# Side-chain swaps in an antibody against acyl carrier protein

The target is bacterial acyl carrier protein: MNREEIFAKLKDLMVDKLGVDESEIKEDSNIIDDLGADSLDIVEFAMGIEDEFEIPKIPQEDIDKLTTVNAIIDYIQEKTK

The starting antibody Fv, numbered sequentially along each chain, is: VH: EVQLVESGGGLIQPGGSLRLSCAASGLPISKLVMSWVRQAPGKGLEWVSVITESGFTGYADSVKGRFTISRDNSKNTLYLQMNSLRAEDTAVYYCARLSKKDDSWGQGTLVTVSS VL: DIQMTQSPSSLSASVGDRVTITCQASQDISKRLNWYQQKPGKAPKLLIYDASNLHTGVPSRFSGSGSGTDFTFTISSLQPEDIATYYCQQSLILPYTFGQGTRLEIK

A model of the two together, with the target as the first chain:
């Protein structure tokens, strides 16, 4: 799956799980500071990523690194090779 | 416009058990992130527990291992099972949807733990 | 757990006064701070979310500001119906925690 396809699917998931408008989502957006996620949002969003992209459960140490949209896209690309 | 009504509060002795119910209407409870929040008489608010759409649950340290949040989607009802009750659990218990876009609270149900 | 400390614990003010309540978090919570109003015998009601956004239907005399650890809630011109206890609450990390409350009375 190329980066553009990942970003499109990820945006839909972020609208659903984080309650943001699609127009608020930039590749350099910070999930907490820019998009207003709290700890529950992060849990639900991580589970949504696992389901949407068929990725195994994401370890907490990896979740802690996924602070921007770009970092999340990179992670999904790595795990879906 | 979610409407929430709590029930099941009452007087119980220390060590006893109670189950609180919260009937929801307006939206399917399966699609809501729901919390229990309590308030001891004359005191402030304390968050107790949450259940999310996916079924993730969280608890305040003061109630972990003793309280269990759950829901019955067919009855559109949230529950709080409270075991090993202590005097410090005495409070009005609110079910709440703590949503920045659609904040909703019930009227609360009083739980008194006293011998 | 993130501790939330409100100041003052209580205050009295006259109708028309500007009222300010502060809230300090024990660690950086970005802007994930909410303000609730609770009138006697009633459930709490959300007034301000994410430090500065008015919840739907909240009068414009209410406002909030701050980021990080220091937050301020302001009523620009106190009205009789504003008699209540006000709570700040952090919404960044479970367990969600509330300040101890500020009881507001009319002189």
């Amino acid at each position: 799956m190329n980066r553009e396809e990942i970003f499109a699917k990820l945006k839909d998931l972020m609208v659903d799980k984080l309650g943001v408008d699609e127009s608020e989502i930039k590749e350099d957006s910070n999930i907490i500071d820019d998009l207003g996620a709290d700890s529950l949002d992060i849990v639900e969003f991580a589970m949504g990523i696992e389901d949407e992209f068929e990725i195994p459960k994401i370890p907490q140490e990896d979740i802690d690194k996924l602070t921007t949209v770009n970092a999340i896209i990179d992670y999904i690309q790595e795990k879906t090779k | 416009e979610v409407q929430l009504v709590e029930s099941g509060g009452g007087l119980i002795q220390p060590g006893g058990s109670l189950r609180l119910s919260c009937a929801a209407s307006g939206l399917p409870i399966s699609k809501l992130v729901m919390s229990w929040v309590r308030q001891a008489p004359g005191k402030g608010l304390e968050w107790v527990s949450v259940i999310t759409e996916s079924g993730f649950t969280g608890y305040a340290d003061s109630v972990k291992g003793r309280f269990t949040i759950s829901r019955d989607n067919s009855k559109n009802t949230l529950y709080l099972q409270m075991n090993s009750l202590r005097a410090e659990d005495t409070a009005v218990y609110y079910c709440a949807r703590l949503s920045k876009k659609d904040d909703s609270w019930g009227q609360g149900t009083l739980v008194t733990v006293s011998s | 757990d993130i501790q939330m400390t409100q100041s003052p614990s209580s205050l009295s003010a006259s109708v028309g006064d500007r009222v300010t309540i502060t809230c300090q978090a024990s660690q950086d919570i970005s802007k994930r701070l909410n303000w609730y109003q609770q009138k006697p015998g009633k459930a709490p009601k959300l007034l301000i979310y994410d430090a500065s956004n008015l919840h739907t239907g909240v009068p414009s005399r209410f406002s909030g500001s701050g980021s990080g650890t220091d937050f301020t809630f302001t009523i620009s011109s106190l009205q009789p119906e504003d008699i209540a206890t006000y709570y700040c609450q952090q919404s960044l990390i479970l367990p969600y925690t509330f300040g101890q409350g500020t009881r507001l009375e009319i002189k």

Every structure and outcome here is a computed prediction, untested by experiment.

## Heavy-chain S54H / light-chain Y96W

Q: Heavy-chain Ser54 hydrogen-bonds to target Glu44 and touches Met47, while light-chain Tyr96 rests against target Leu40. Which way does predicted affinity move with S54H/Y96W?

A: It stays about level, so the starting design remains the incumbent. Both new rings preserve the old contacts. Salt bridges appear elsewhere, perhaps offset by heavy-chain Glu53 approaching the like-charged target Glu44.

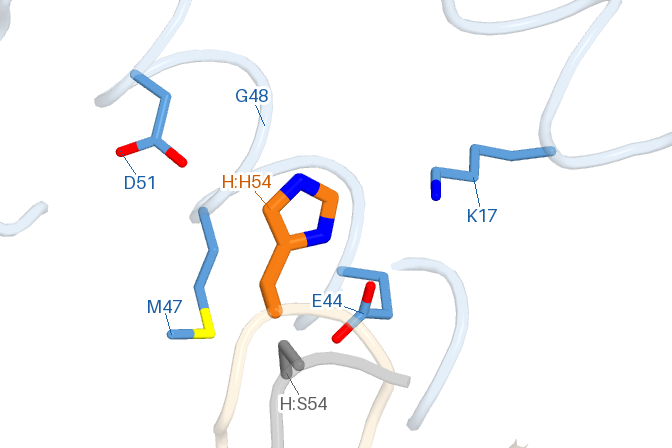
Heavy-chain S54H, with the old side chain gray, the new one orange, and target residues including Glu44 and Met47 blue. Each close-up shows one of several predicted models, with close polar atoms joined by dashes; the discussion ignores those that don't recur across predictions.

## Heavy-chain V50F/S54T

Q: Heavy-chain Val50 lies against target Leu40, and heavy-chain Ser54 bonds to target Glu44. Does V50F/S54T improve modelled binding over the incumbent?

A: No, it declines sharply. The variant cannot be placed reliably, so crowding by the larger phenylalanine is only a guess.

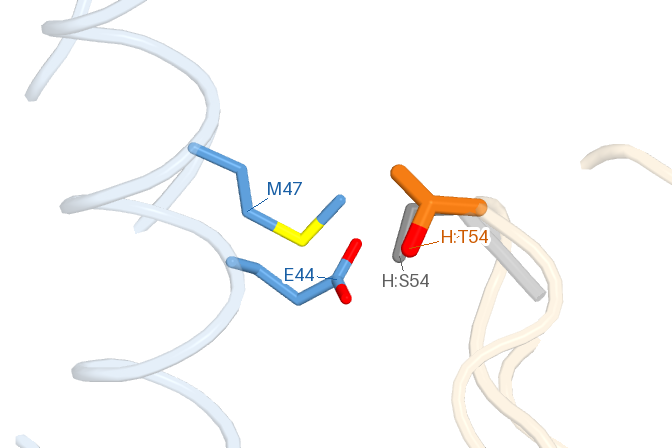
Heavy-chain S54T, overlaid on the earlier pose, beside target Glu44 and Met47.

## Heavy-chain S54I / light-chain S91N

Q: Heavy-chain Ser54 bonds to target Glu44, whereas light-chain Ser91 only grazes target Asp38. True or false: S54I/S91N boosts predicted affinity?

A: False; it falls, and no dependable pose emerges. Isoleucine lacks serine's hydrogen-bonding hydroxyl, which may matter, but either swap could be responsible.

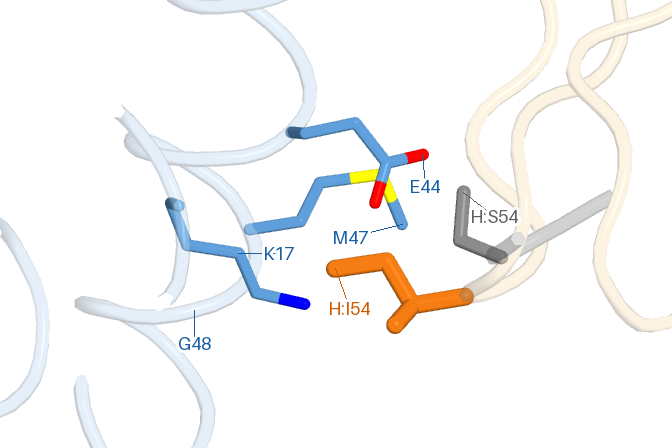
Heavy-chain S54I near target Glu44 and Met47.

## Light-chain S91K/Y96R

Q: Say we make S91K/Y96R, replacing the light-chain serine that grazes target Asp38 and the tyrosine against target Leu40. Gain, loss, or no real change in computed binding?

A: Gain, and this variant becomes the incumbent. Light-chain Arg96 still touches target Leu40, adding a salt bridge to Asp38 and a hydrogen bond to Ser39. Light-chain Lys91 leans on target Asp38 and bonds to Ser39 through its backbone. Although heavy-chain Ser54 loses its backbone bond to target Glu44, engaging this polar patch probably compensates. The credit belongs to the pair.

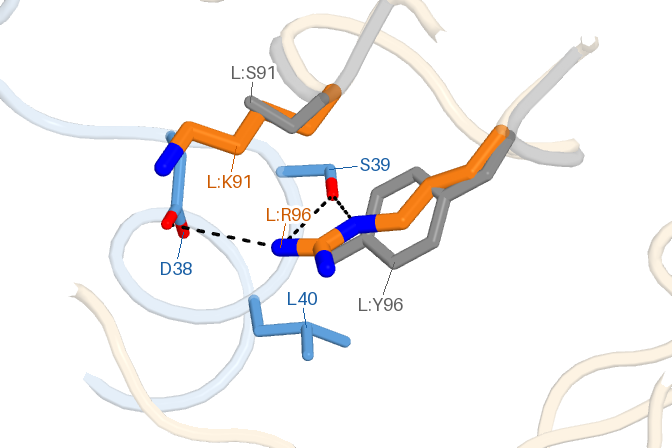
Light-chain S91K/Y96R by target Asp38, Ser39 and Leu40, with the old binder overlaid on the new pose.

## Light-chain S30R/I93V

Q: Light-chain Ser30 hydrogen-bonds to target Asp33, and light-chain Ile93 brushes target Ser39. What binding outcome do we expect from S30R/I93V?

A: Predicted binding is impaired. Light-chain Arg30 forms a salt bridge with target Asp33 and touches Ile32, while the valine stays peripheral. These contacts do not explain the loss.

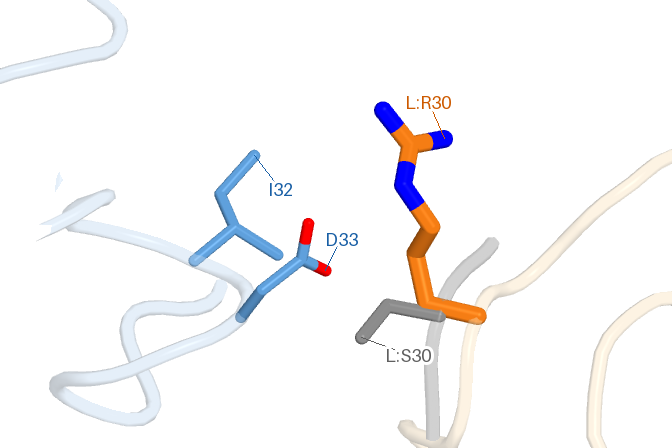
Light-chain S30R beside target Ile32 and Asp33.

## Heavy-chain V50I/F56Y

Q: Heavy-chain Val50 and Phe56 rest on target Leu40 and Val43, respectively. Where does V50I/F56Y take predicted affinity?

A: Downward. The tyrosine reaches target Val43 and Met47, but the isoleucine scarcely meets Leu40, and light-chain Arg96 loses its bridge to target Asp38. Even modest extra bulk may disturb the fit against this helix.

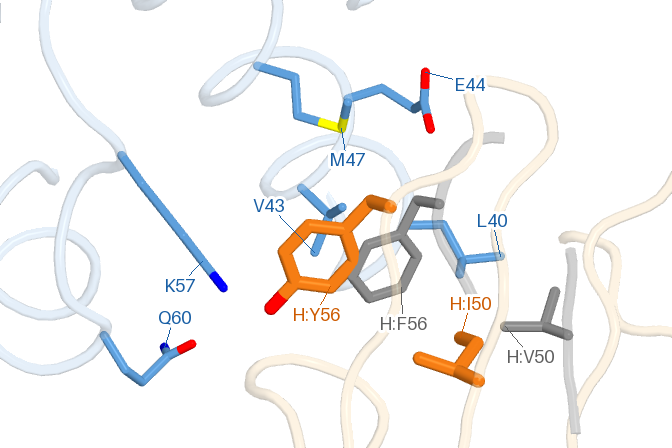
Heavy-chain V50I/F56Y near target Leu40, Val43 and Met47.

## Heavy-chain F56L

Q: Heavy-chain Phe56 lies against target Val43. Does F56L alone improve modelled binding?

A: No, it declines. Leucine still touches target Val43, suggesting that a broad aromatic ring offers a fit that hydrophobicity alone cannot supply.

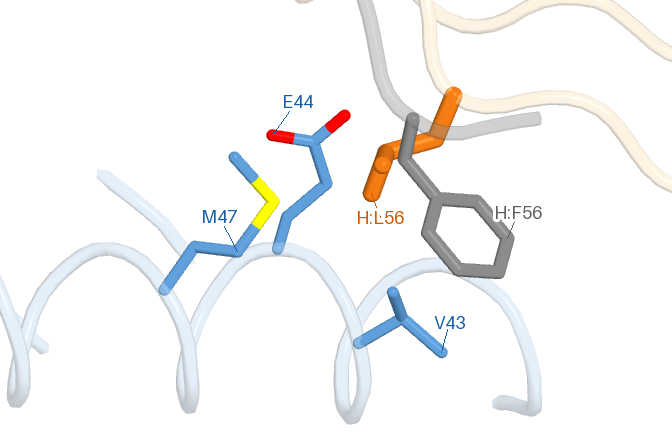
Heavy-chain F56L beside target Val43, Glu44 and Met47.

## Heavy-chain E53K/S99D

Q: Neither heavy-chain Glu53 nor Ser99 consistently contacts the target. True or false: E53K/S99D raises predicted affinity?

A: True, and both swaps join the incumbent. Neither new residue makes a lasting contact, so contacts cannot explain the gain. The pair makes the binder's net charge more positive, which might suit this acidic target.

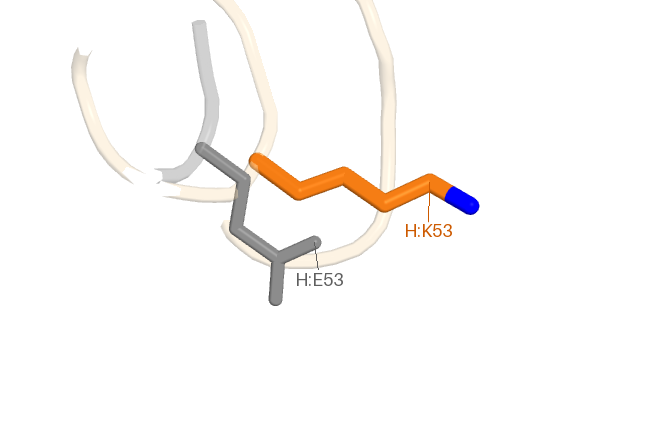
Heavy-chain E53K, with no target residue near enough to draw.

## Light-chain R32Y/L92Y

Q: Light-chain Arg32 bonds to the backbone of target Ile32 and lies along Gly36 and Asp38; light-chain Leu92 touches target Ile32. Does R32Y/L92Y bring gain, loss, or no real change?

A: A large predicted loss, with no trustworthy pose. Tyrosine may be a poor substitute for a flexible, positive side chain beside this acidic loop, though either ring could be at fault.

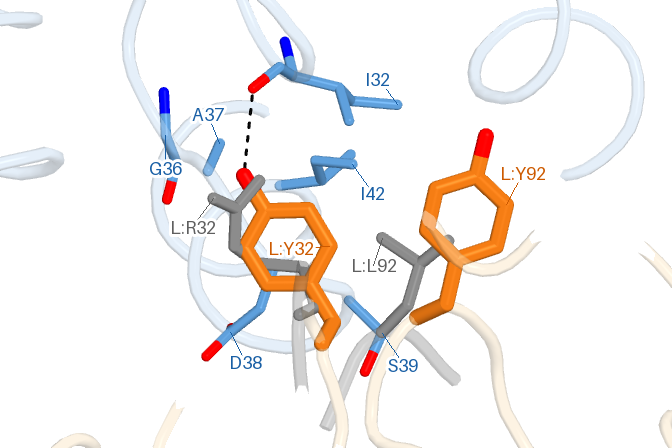
Light-chain R32Y/L92Y near target Ile32, Gly36 and Asp38.

## Light-chain K91S/L92Y

Q: Light-chain Lys91 bonds through its backbone to target Ser39, and light-chain Leu92 meets target Ile32. How should K91S/L92Y compare with the incumbent?

A: Binding is expected to weaken. Serine keeps the backbone bonds and tyrosine still meets target Ile32, leaving the cause unclear. Lost positive charge and added bulk are both plausible.

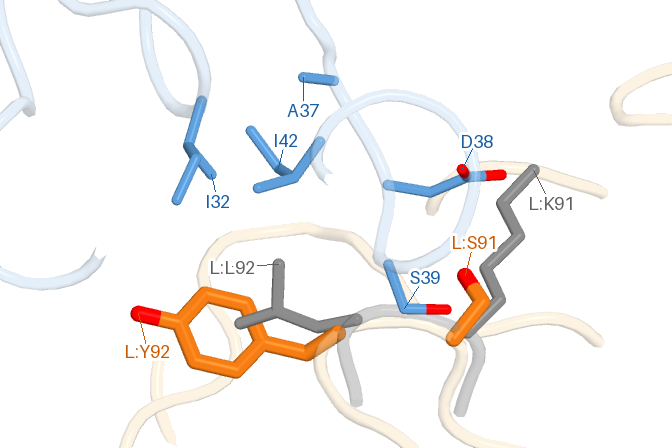
Light-chain K91S/L92Y near target Ile32, Asp38 and Ser39.

## Heavy-chain V50Y / light-chain R96T

Q: Heavy-chain Val50 touches target Leu40, while light-chain Arg96 engages target Asp38, Ser39 and Leu40. Which way does computed affinity go with V50Y/R96T?

A: Downward. Tyrosine retains contact with target Leu40, but threonine merely skims Ser39. It may be too short to replace arginine's polar bonds, although the tyrosine could also contribute.

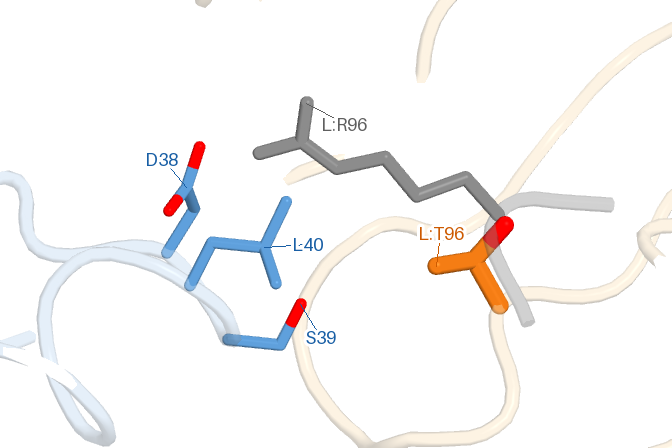
Light-chain R96T beside target Asp38, Ser39 and Leu40.

## Heavy-chain K100R / light-chain R32Y

Q: Heavy-chain Lys100 forms a salt bridge with target Asp41 and bonds to the Leu18 backbone; light-chain Arg32 holds the target loop at Ile32, Gly36 and Asp38. Does K100R/R32Y improve predicted binding?

A: No, it drops steeply and the pose shifts. The new arginine meets target Ile32, the tyrosine finds no stable partner, and contacts with target Asp33, Ser39 and Val43 are lost. Both variants lacking light-chain Arg32 fare very badly, suggesting that it anchors the pose, though neither isolates it.

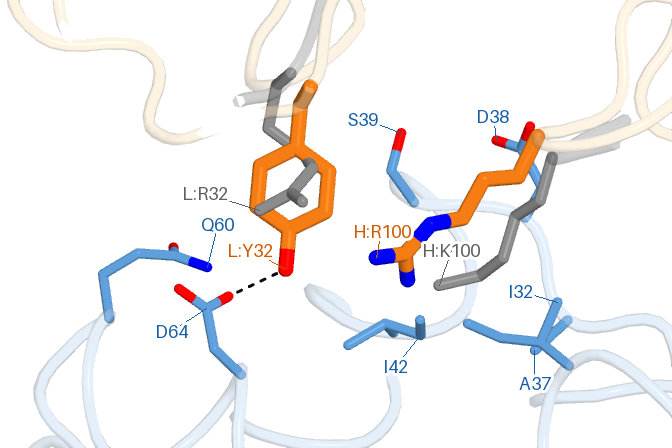
Heavy-chain K100R and light-chain R32Y near target Ile32 and Asp38, with the old binder overlaid on the new pose.

## Heavy-chain F56L on the E53K/S99D background

Q: Heavy-chain Phe56 still rests on target Val43. True or false: F56L boosts the current incumbent's modelled affinity?

A: False; it falls a long way. Leucine touches target Val43 and Met47, while light-chain Leu94 loses contact with target Ser39. This swap now loses by itself on two backgrounds, strengthening the inference that the ring's shape matters.

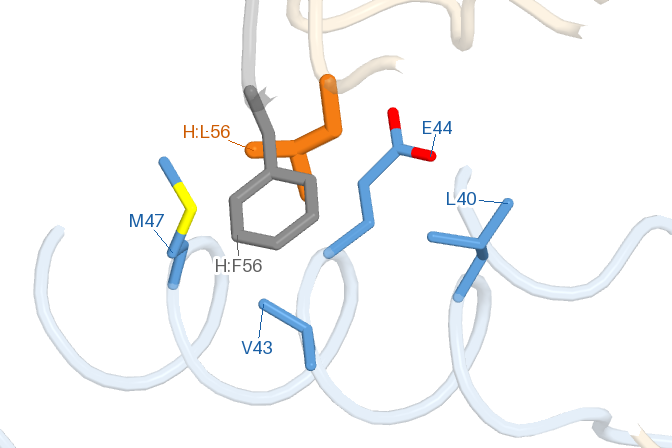
Heavy-chain F56L near target Leu40, Val43 and Met47.

## Heavy-chain T52G / light-chain L94I

Q: Heavy-chain Thr52 touches target Leu40 and hydrogen-bonds to Glu44; light-chain Leu94 covers target Ser39 and Leu40. Say we make T52G/L94I: gain, loss, or no real change?

A: A predicted loss. Glycine hardly reaches target Glu44, and isoleucine keeps only Ser39. Other binder residues pick up target Leu40, apparently without making up for the lost packing and hydrogen bond.

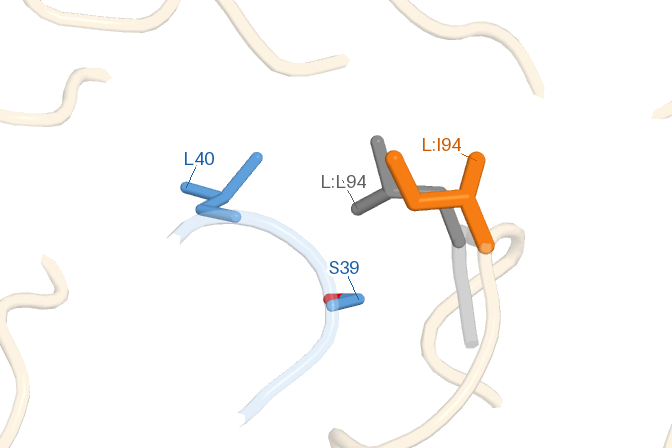
Light-chain L94I beside target Ser39 and Leu40.

## Light-chain R96Q

Q: Light-chain Arg96 forms a salt bridge with target Asp38, hydrogen-bonds to Ser39 and touches Leu40. What outcome do we expect from R96Q?

A: Predicted binding improves, giving a new incumbent. Glutamine keeps only the bond to target Ser39, while light-chain Arg32 gains one to the backbone of target Ala37. The salt bridge thus seems dispensable. A smaller, neutral amide may serve Ser39 while easing the crowding of positive charges nearby.

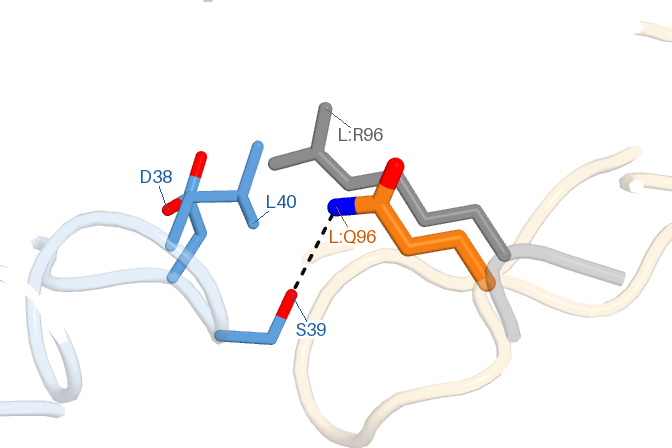
Light-chain R96Q beside target Asp38, Ser39 and Leu40.

## Heavy-chain V50K / light-chain L92E

Q: Heavy-chain Val50 meets target Leu40, and light-chain Leu92 meets target Ile32. Where does predicted affinity move with V50K/L92E?

A: Sharply downward, with no reliable placement. Both swaps put charges where hydrophobic side chains meet, which probably carries a high cost in shed water.

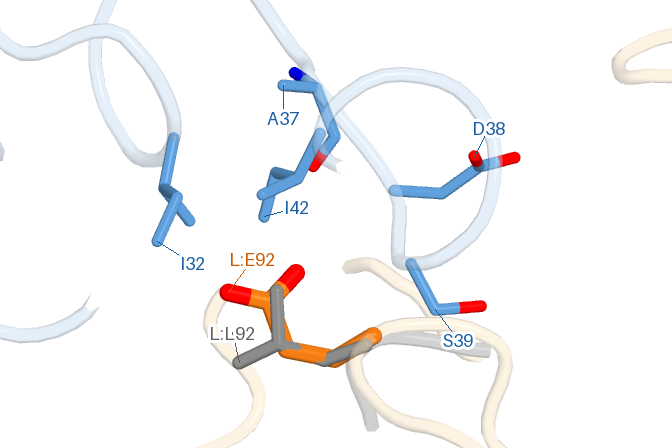
Light-chain L92E, overlaid on the earlier pose, near target Ile32 and Asp38.

## The resulting design and its lessons

The best design carries heavy-chain E53K/S99D and light-chain S91K/Y96Q: VH: EVQLVESGGGLIQPGGSLRLSCAASGLPISKLVMSWVRQAPGKGLEWVSVITKSGFTGYADSVKGRFTISRDNSKNTLYLQMNSLRAEDTAVYYCARLDKKDDSWGQGTLVTVSS VL: DIQMTQSPSSLSASVGDRVTITCQASQDISKRLNWYQQKPGKAPKLLIYDASNLHTGVPSRFSGSGSGTDFTFTISSLQPEDIATYYCQQKLILPQTFGQGTRLEIK

It is predicted to bind far better than the start, with moderate confidence in its modelled interface.

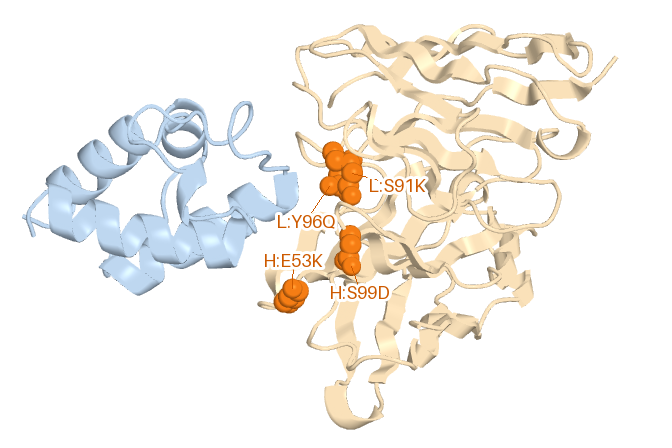
The final complex, with the target pale blue, the binder pale orange, and side chains that differ from the start as orange spheres.

Along the target helix bearing Leu40, Val43, Glu44 and Met47, the predictions favor a compact hydrophobic heavy-chain Val50, an aromatic heavy-chain Phe56, and hydrogen-bonding partners for Glu44 at heavy-chain positions 52 and 54. Light-chain Leu92 and Leu94 cover target Ile32 and Leu40.

Around the acidic loop, they favor light-chain Arg32 against the target backbone, light-chain Ser30 at target Asp33, and heavy-chain Lys100 at target Asp41. Target Ser39 is best served by the light-chain Lys91 backbone and a neutral light-chain Gln96. Heavy-chain Lys53 and Asp99 help as a pair without steady contact.

The predictions disfavor leucine at heavy-chain position 56. On evidence from paired swaps only, they also disfavor extra bulk or charge at heavy-chain position 50 and light-chain position 92, and tyrosine in place of light-chain Arg32. Close fit and well-placed hydrogen bonds appear to count for more than extra salt bridges.